A nanobody against a bacterial DUF86 domain-containing protein

Target sequence: MVRPEVLQRRLEQLAFYLEVLERLRRYDEATFLADPEHYGSAERFLQLAIEALNDMGGHVVADLQLGRVQWARDIPRLLREKGYLDPHLESIWLQMIGFRNILVHDYLDLDRRVVYRVLQEHLDDLRALAAVFARFLE

Starting nanobody: QVQLVESGGGLVQAGGSLRLSCAASRSVLMLYAIGWYRQAPGKQRELVADISRAGSTNYADSVKGRFTIARDNAKNTAYLQMNSLKPEDTAVYYCNAGINSSTTIELWGQGTQVTVSS

Computed backbone of the complex, before any changes:
Amino acid sequence: MVRPEVLQRRLEQLAFYLEVLERLRRYDEATFLADPEHYGSAERFLQLAIEALNDMGGHVVADLQLGRVQWARDIPRLLREKGYLDPHLESIWLQMIGFRNILVHDYLDLDRRVVYRVLQEHLDDLRALAAVFARFLE
Amino acid sequence: QVQLVESGGGLVQAGGSLRLSCAASRSVLMLYAIGWYRQAPGKQRELVADISRAGSTNYADSVKGRFTIARDNAKNTAYLQMNSLKPEDTAVYYCNAGINSSTTIELWGQGTQVTVSS
């Protein structure tokens, strides 16, 4: 049985991360890339947002016993296979997992222009993924 | 599921004011851009006002300067303040919430009647 209070807390955390990210969009690219406080904040909060999504998904998969999770990419697949996630949102989530892996494992070689692009173009993708969990709040 | 519930409609004299509220049944409204639409008898539903997650607003020409849209994410509620009402503002007003990713996600309320008498 899904525990709605756990998901609600994670959704509130994610909403805070997105609020910070939304404010960071006000900087043009040159200003963003020039200031570690801008790109460092964006990188950290994007990582935390994606991790919050993965955590919520893992919680749902475990509580509904949808299958074994060995890798983060298993979570979108299991949710899609069991009818909780459409294929478009699965693809978006897999791309975000890949992006998060770059932030964590390739940080020193990270192209911050990609971070800027994600910040400017893909926050609604994170919101659409977060909205998947609203159905479990009952 | 997530439901939007409008309130604050009613009968008002021309020149009067009403404040419509839109509350979400779950604390997720902060994920959505919010809009108000209206539909008068025999007419198509039209956009009245919208507000982005960051607070940027847009208004139909017919209501500019008279209506104000606002959101309070902490209270999980959006508002439409309607001033200087005219009989032509008579309609059912609908709250809409949306996320415009590669797949559009929309929520609609059931509507609240606003009637402006001359």

The site on this DUF86 domain-containing protein is largely helical, and centers on the target's stretch from Asp124 to Glu138. In the starting nanobody, CDR1 sets Val28 against target Ala134, Met30 against Ala15, and Leu31 against Ala130 and Ala131, while its Arg26 reaches Leu137 and Glu138. Arg53 in CDR2 pairs with target Asp124. From CDR3, Ile99, Ser101 and Ile105 cover the target surface between Asp124 and Ala128.

Residues are numbered sequentially along each chain, not by an antibody scheme. All structures and effects are computed, not measured, and come from comparing modelled interfaces. Each variant is built on the working design, the best so far, and judged against it.

Variant 1. With threonine in place of Tyr32 in CDR1, predicted binding is much weaker. The tyrosine only grazes target Ala131, yet without it the nanobody has no reliable placement. So small a contact does not explain the loss; the ring may support the neighboring binding loops.

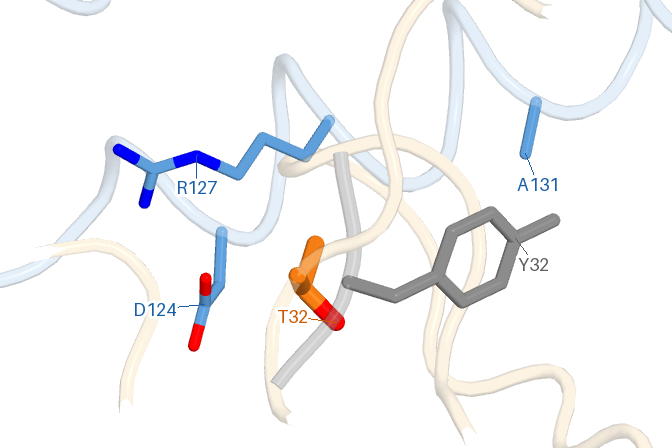
Threonine in place of Tyr32, overlaid on the earlier pose near target Asp124, Arg127 and Ala131, with the old side chain gray, the new one orange and target residues blue. In every panel, a dashed line is a polar contact in that particular model; the discussion ignores those that don't recur across predictions.

Variant 2. Isoleucine in place of Ala54 in CDR2 is expected to help greatly. Alanine hardly reaches target Glu22, whereas isoleucine packs against Glu19, Glu22 and Arg23, probably using the nonpolar stems of these charged side chains. Elsewhere, the binder's Asn100 backbone gains a hydrogen bond to target Asp124 and its Ser102 gains one to His88, while its Arg26 stops packing on Leu137. Ile54 joins the working design.

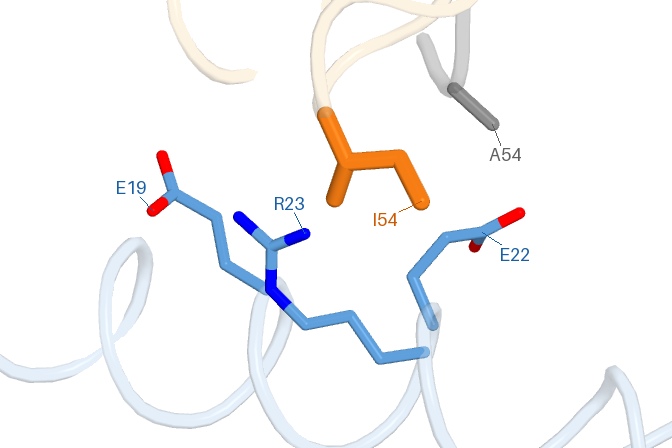
Isoleucine in place of Ala54, with target Glu19, Glu22 and Arg23.

Variant 3. Tyrosine in place of Leu31 in CDR1 is predicted to be strongly deleterious. Leucine lies against target Ala130 and Ala131, whose small side chains let it come close to the helix. No dependable pose emerges with tyrosine, suggesting that this spot fits leucine's shape too closely to take a rigid ring.

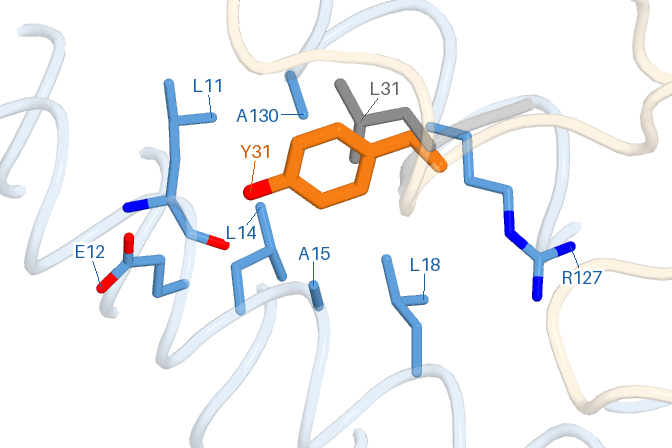
Tyrosine in place of Leu31, overlaid on the earlier pose among target residues including Leu11, Ala15, Arg127 and Ala130.

Variant 4. Valine in place of Thr103 in CDR3 is predicted to be neutral. Threonine brushes target His88, and valine, similar in shape but lacking the hydroxyl, packs on both His88 and Leu89. The added contact brings no clear gain, so the working design keeps threonine.

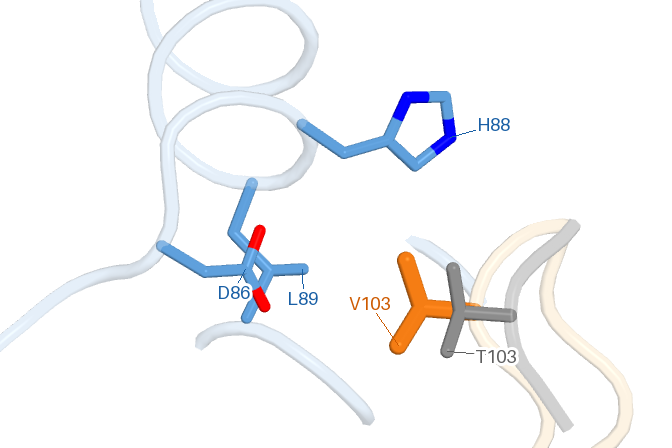
Valine in place of Thr103, with target Asp86, His88 and Leu89.

Variant 5. Isoleucine in place of Leu31 is expected to hurt badly. Leucine's packing on target Ala130 and Ala131 gives way to an uncertain pose. The two residues match in size and are both hydrophobic, so the likely problem is shape: isoleucine branches closer to the backbone.

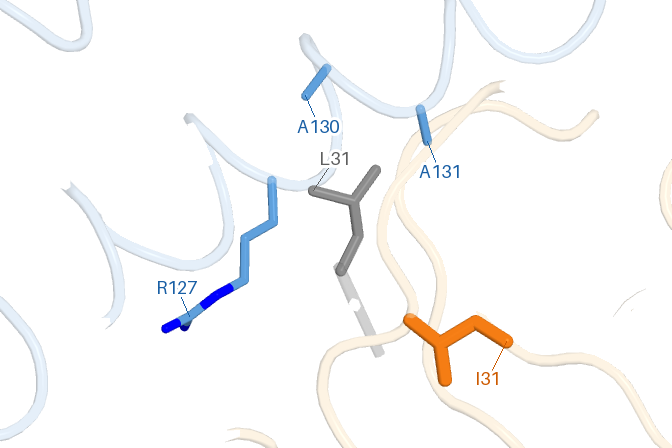
Isoleucine in place of Leu31, overlaid on the earlier pose beside target Arg127, Ala130 and Ala131.

Variant 6. Leucine in place of Ile105 in CDR3 is predicted to destabilize the complex severely. Ile105 rests on target Ala128, and the leucine variant finds no convincing pose. That one contact says little about why, though isoleucine's branching may both suit the surface and steady the loop.

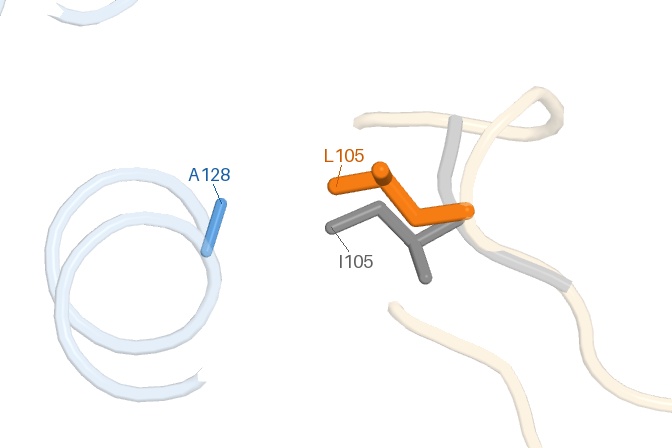
Leucine in place of Ile105, overlaid on the earlier pose next to target Ala128.

Variant 7. Arginine in place of Ser101, together with aspartate in place of Ser102, makes predicted binding far weaker. In the working design, Ser101 sits against target Asp124 and Asp125, and Ser102 hydrogen-bonds to His88. With both swaps, the docking becomes unreliable. Arginine may be too long despite its complementary charge, or aspartate may be repelled by the acidic patch; the two effects cannot be separated.

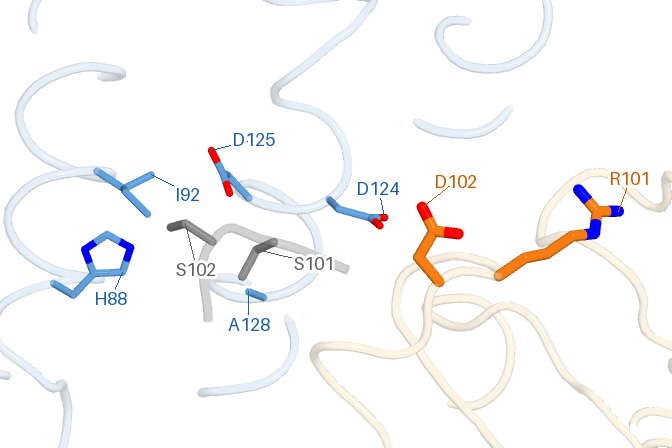
Arginine and aspartate in place of Ser101 and Ser102, overlaid on the earlier pose near target His88, Asp124 and Asp125.

Variant 8. Valine in place of Ile99 in CDR3 is predicted to be very harmful. Isoleucine packs across target Asp124, Arg127 and Ala128, at the heart of the site. Valine is just one carbon smaller, yet yields no trustworthy pose, which suggests that the full reach of isoleucine is needed.

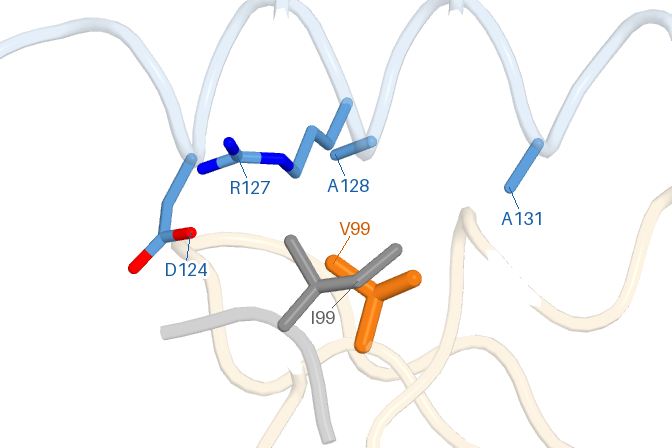
Valine in place of Ile99, with target Asp124, Arg127, Ala128 and Ala131.

Variant 9. With arginine in place of Ile105, predicted binding is again much weaker. A compact hydrophobic contact with target Ala128 is exchanged for a long, charged side chain, and the placement turns doubtful. Since leucine also fares poorly here, the loss of isoleucine's shape may matter as much as the added charge.

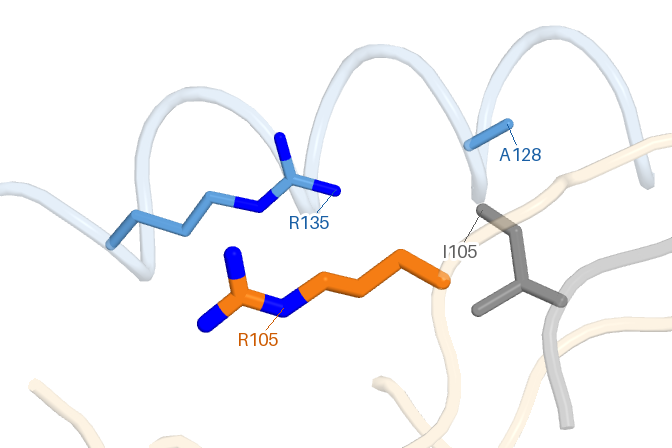
Arginine in place of Ile105, with target Ala128 and Arg135.

Variant 10. Histidine in place of Arg26 and lysine in place of Ser102 are together expected to hurt considerably. The binder's Arg26 hydrogen-bonds to the backbone of target Ala134, Arg135 and Leu137 and forms a salt bridge with Glu138; histidine merely packs on Leu137 and Glu138. Lys102 gives up serine's hydrogen bond to target His88 and only skims Asp125. Polar contacts vanish at both positions, so neither swap can be singled out.

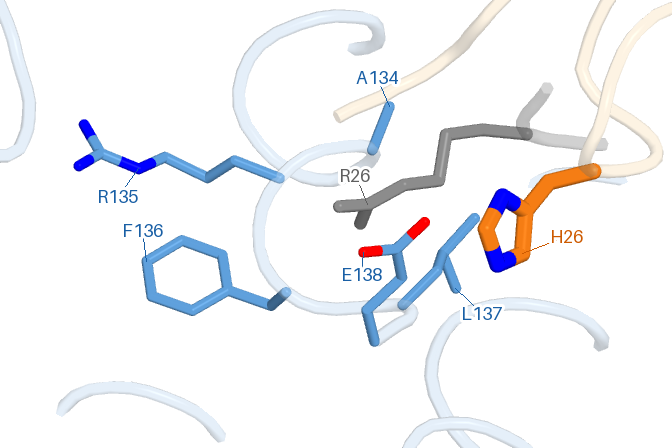
Histidine in place of Arg26, with the target's Ala134 through Glu138.

Variant 11. Leucine in place of Arg53 in CDR2 is predicted to be highly deleterious. Arginine forms a salt bridge with target Asp124 and packs on Arg127, although this brings two positive charges close. Leucine removes that repulsion but leaves no credible pose, perhaps because it offers this charged patch no polar partner.

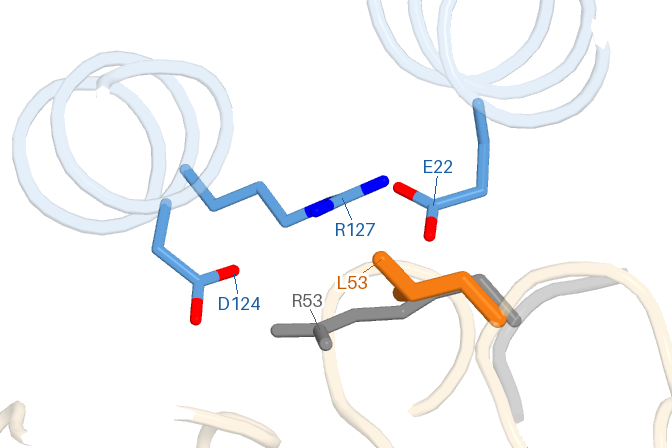
Leucine in place of Arg53, overlaid on the earlier pose near target Glu22, Asp124 and Arg127.

Variant 12. Asparagine in place of Tyr32 is predicted to destabilize the complex greatly. As with threonine, the binder loses a well-defined pose, although tyrosine's only target contact is a light touch on Ala131. Two small polar replacements now point to a structural role for the ring, which the interface contacts alone cannot confirm.

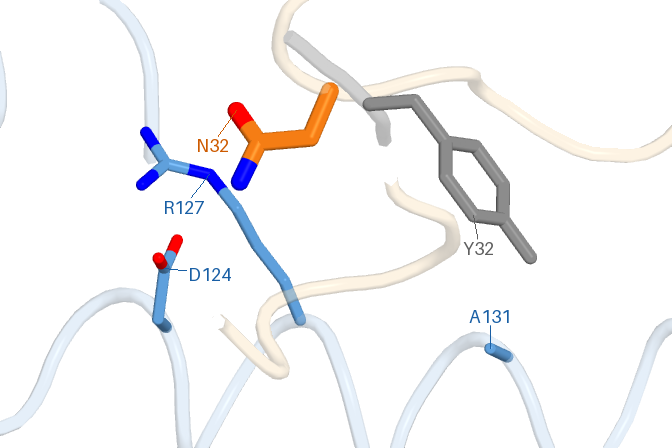
Asparagine in place of Tyr32, overlaid on the earlier pose near target Asp124, Arg127 and Ala131.

Variant 13. Lysine in place of Arg26 is predicted to be beneficial. Arginine's several backbone hydrogen bonds and its salt bridge to target Glu138 give way to a hydrogen bond with the Leu137 backbone and packing on that residue. The salt bridge thus appears dispensable. The contacts do not fully explain the gain, but the slimmer lysine may settle more easily at the end of the helix. Lys26 is carried forward.

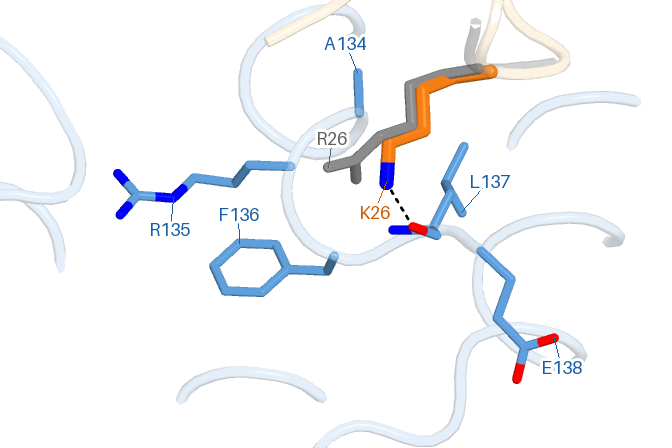
Lysine in place of Arg26, with the target's Ala134 through Glu138.

Variant 14. With histidine in place of Arg53 and tyrosine in place of Ser102, predicted binding is stronger. His53 gives up the salt bridge to target Asp124, but keeps the packing on Arg127 and replaces the like-charge encounter with a hydrogen bond. Tyr102 trades serine's hydrogen bond to target His88 for one to Asp86, and lays its ring against His88, Leu89 and Ile92. Either the relief of repulsion or the wider packing could account for the gain. Both swaps enter the working design.

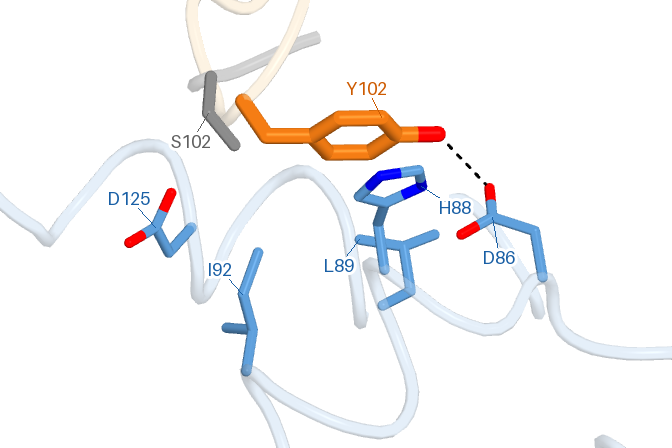
Tyrosine in place of Ser102, with target Asp86, His88, Leu89, Ile92 and Asp125.

Variant 15. Glycine in place of Ser101 is expected to hurt. Serine hydrogen-bonds to target Asp125, while glycine makes no lasting contact. The binder's Tyr102 picks up a hydrogen bond to Asp125 and packing on Asp125 and Ala128, but its Asn100 loses the backbone bond to Asp124, and its Ile54 loses contact with Glu19 and Arg23. Serine seems to hold CDR3 in an arrangement that also keeps CDR2 seated, and it stays.

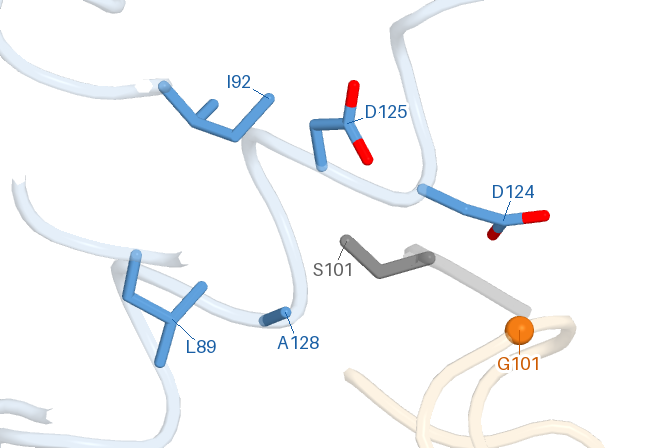
Glycine in place of Ser101, with target Leu89, Ile92, Asp124, Asp125 and Ala128.

Variant 16. Isoleucine in place of Leu31, combined with arginine in place of Ile54, is predicted to be very harmful. Leu31 packs on target Ala130 and Ala131, and Ile54 on Glu19, Glu22 and Arg23; the variant has no secure pose. Isoleucine at 31 is already damaging alone in variant 5, so this result says little about arginine at 54.

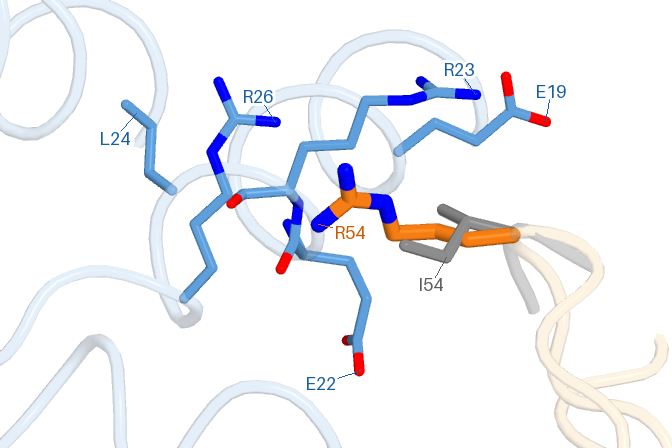
Arginine in place of Ile54, overlaid on the earlier pose near target Glu19, Glu22 and Arg23.

Variant 17. Tyrosine in place of His53 leaves predicted binding far weaker. Histidine packs on and hydrogen-bonds to target Arg127, whereas tyrosine finds no steady partner. The nanobody shifts, losing the hydrogen bonds from its Asn100 backbone to Asp124, Ser101 to Asp125, and Tyr102 to Asp86. The larger ring probably cannot fit where compact histidine or flexible arginine can.

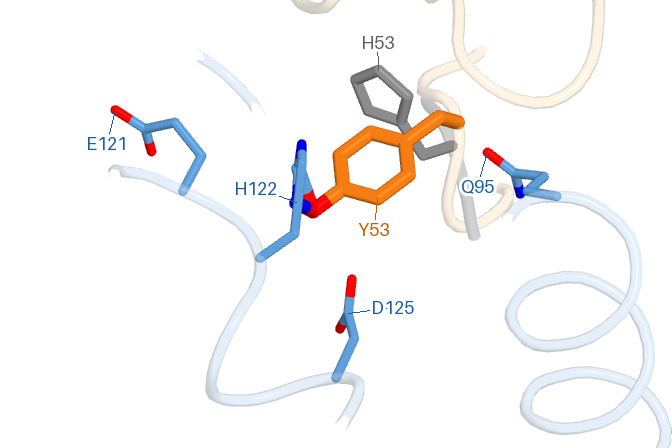
Tyrosine in place of His53, with the old binder overlaid on the new pose near target Gln95, Glu121, His122 and Asp125.

The best design overall is variant 14, which differs from the start by Lys26, His53, Ile54 and Tyr102. Its modelled interface is well defined, and its predicted binding is far stronger than that of the starting nanobody.

Final nanobody: QVQLVESGGGLVQAGGSLRLSCAASKSVLMLYAIGWYRQAPGKQRELVADISHIGSTNYADSVKGRFTIARDNAKNTAYLQMNSLKPEDTAVYYCNAGINSYTTIELWGQGTQVTVSS

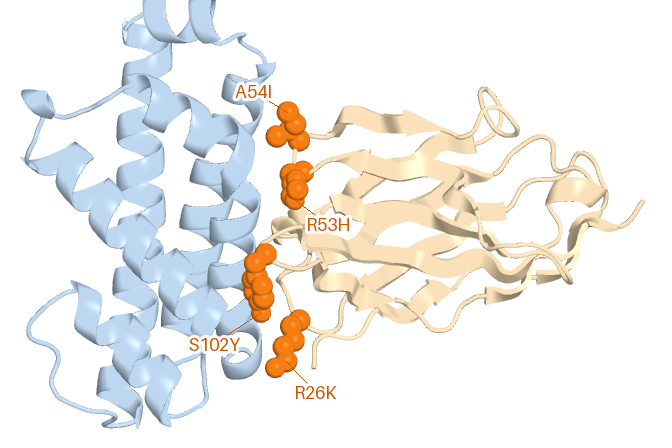
The whole final complex, with the target pale blue, the binder pale orange and the side chains that differ from the start as orange spheres.

On this target, the predictions favor closely fitted hydrophobic side chains along the alanine-rich helix face: binder Leu31 on Ala130 and Ala131, Ile99 across Asp124, Arg127 and Ala128, and Ile105 on Ala128. Even conservative swaps at these three positions are expected to hurt badly. Binder Tyr32 is worth keeping despite its slight contact. Binder Val28 on Ala134 and Met30 on Leu11, Glu12 and Ala15 extend the packing, but remain untested.

Around that core, the predictions favor isoleucine at binder position 54 against target Glu19, Glu22 and Arg23, serine at 101 to bond with Asp125, and lysine at 26 to engage the backbone of Ala134 and Leu137. As a pair, they also favor histidine at 53 beside target Arg127 and tyrosine at 102 over His88, Leu89 and Ile92. They argue against leucine or tyrosine at 53, glycine at 101, and the combination of arginine at 101 with aspartate at 102. Although the site is rich in charges, the favored design gives up both starting salt bridges and relies on snug packing and well-placed hydrogen bonds.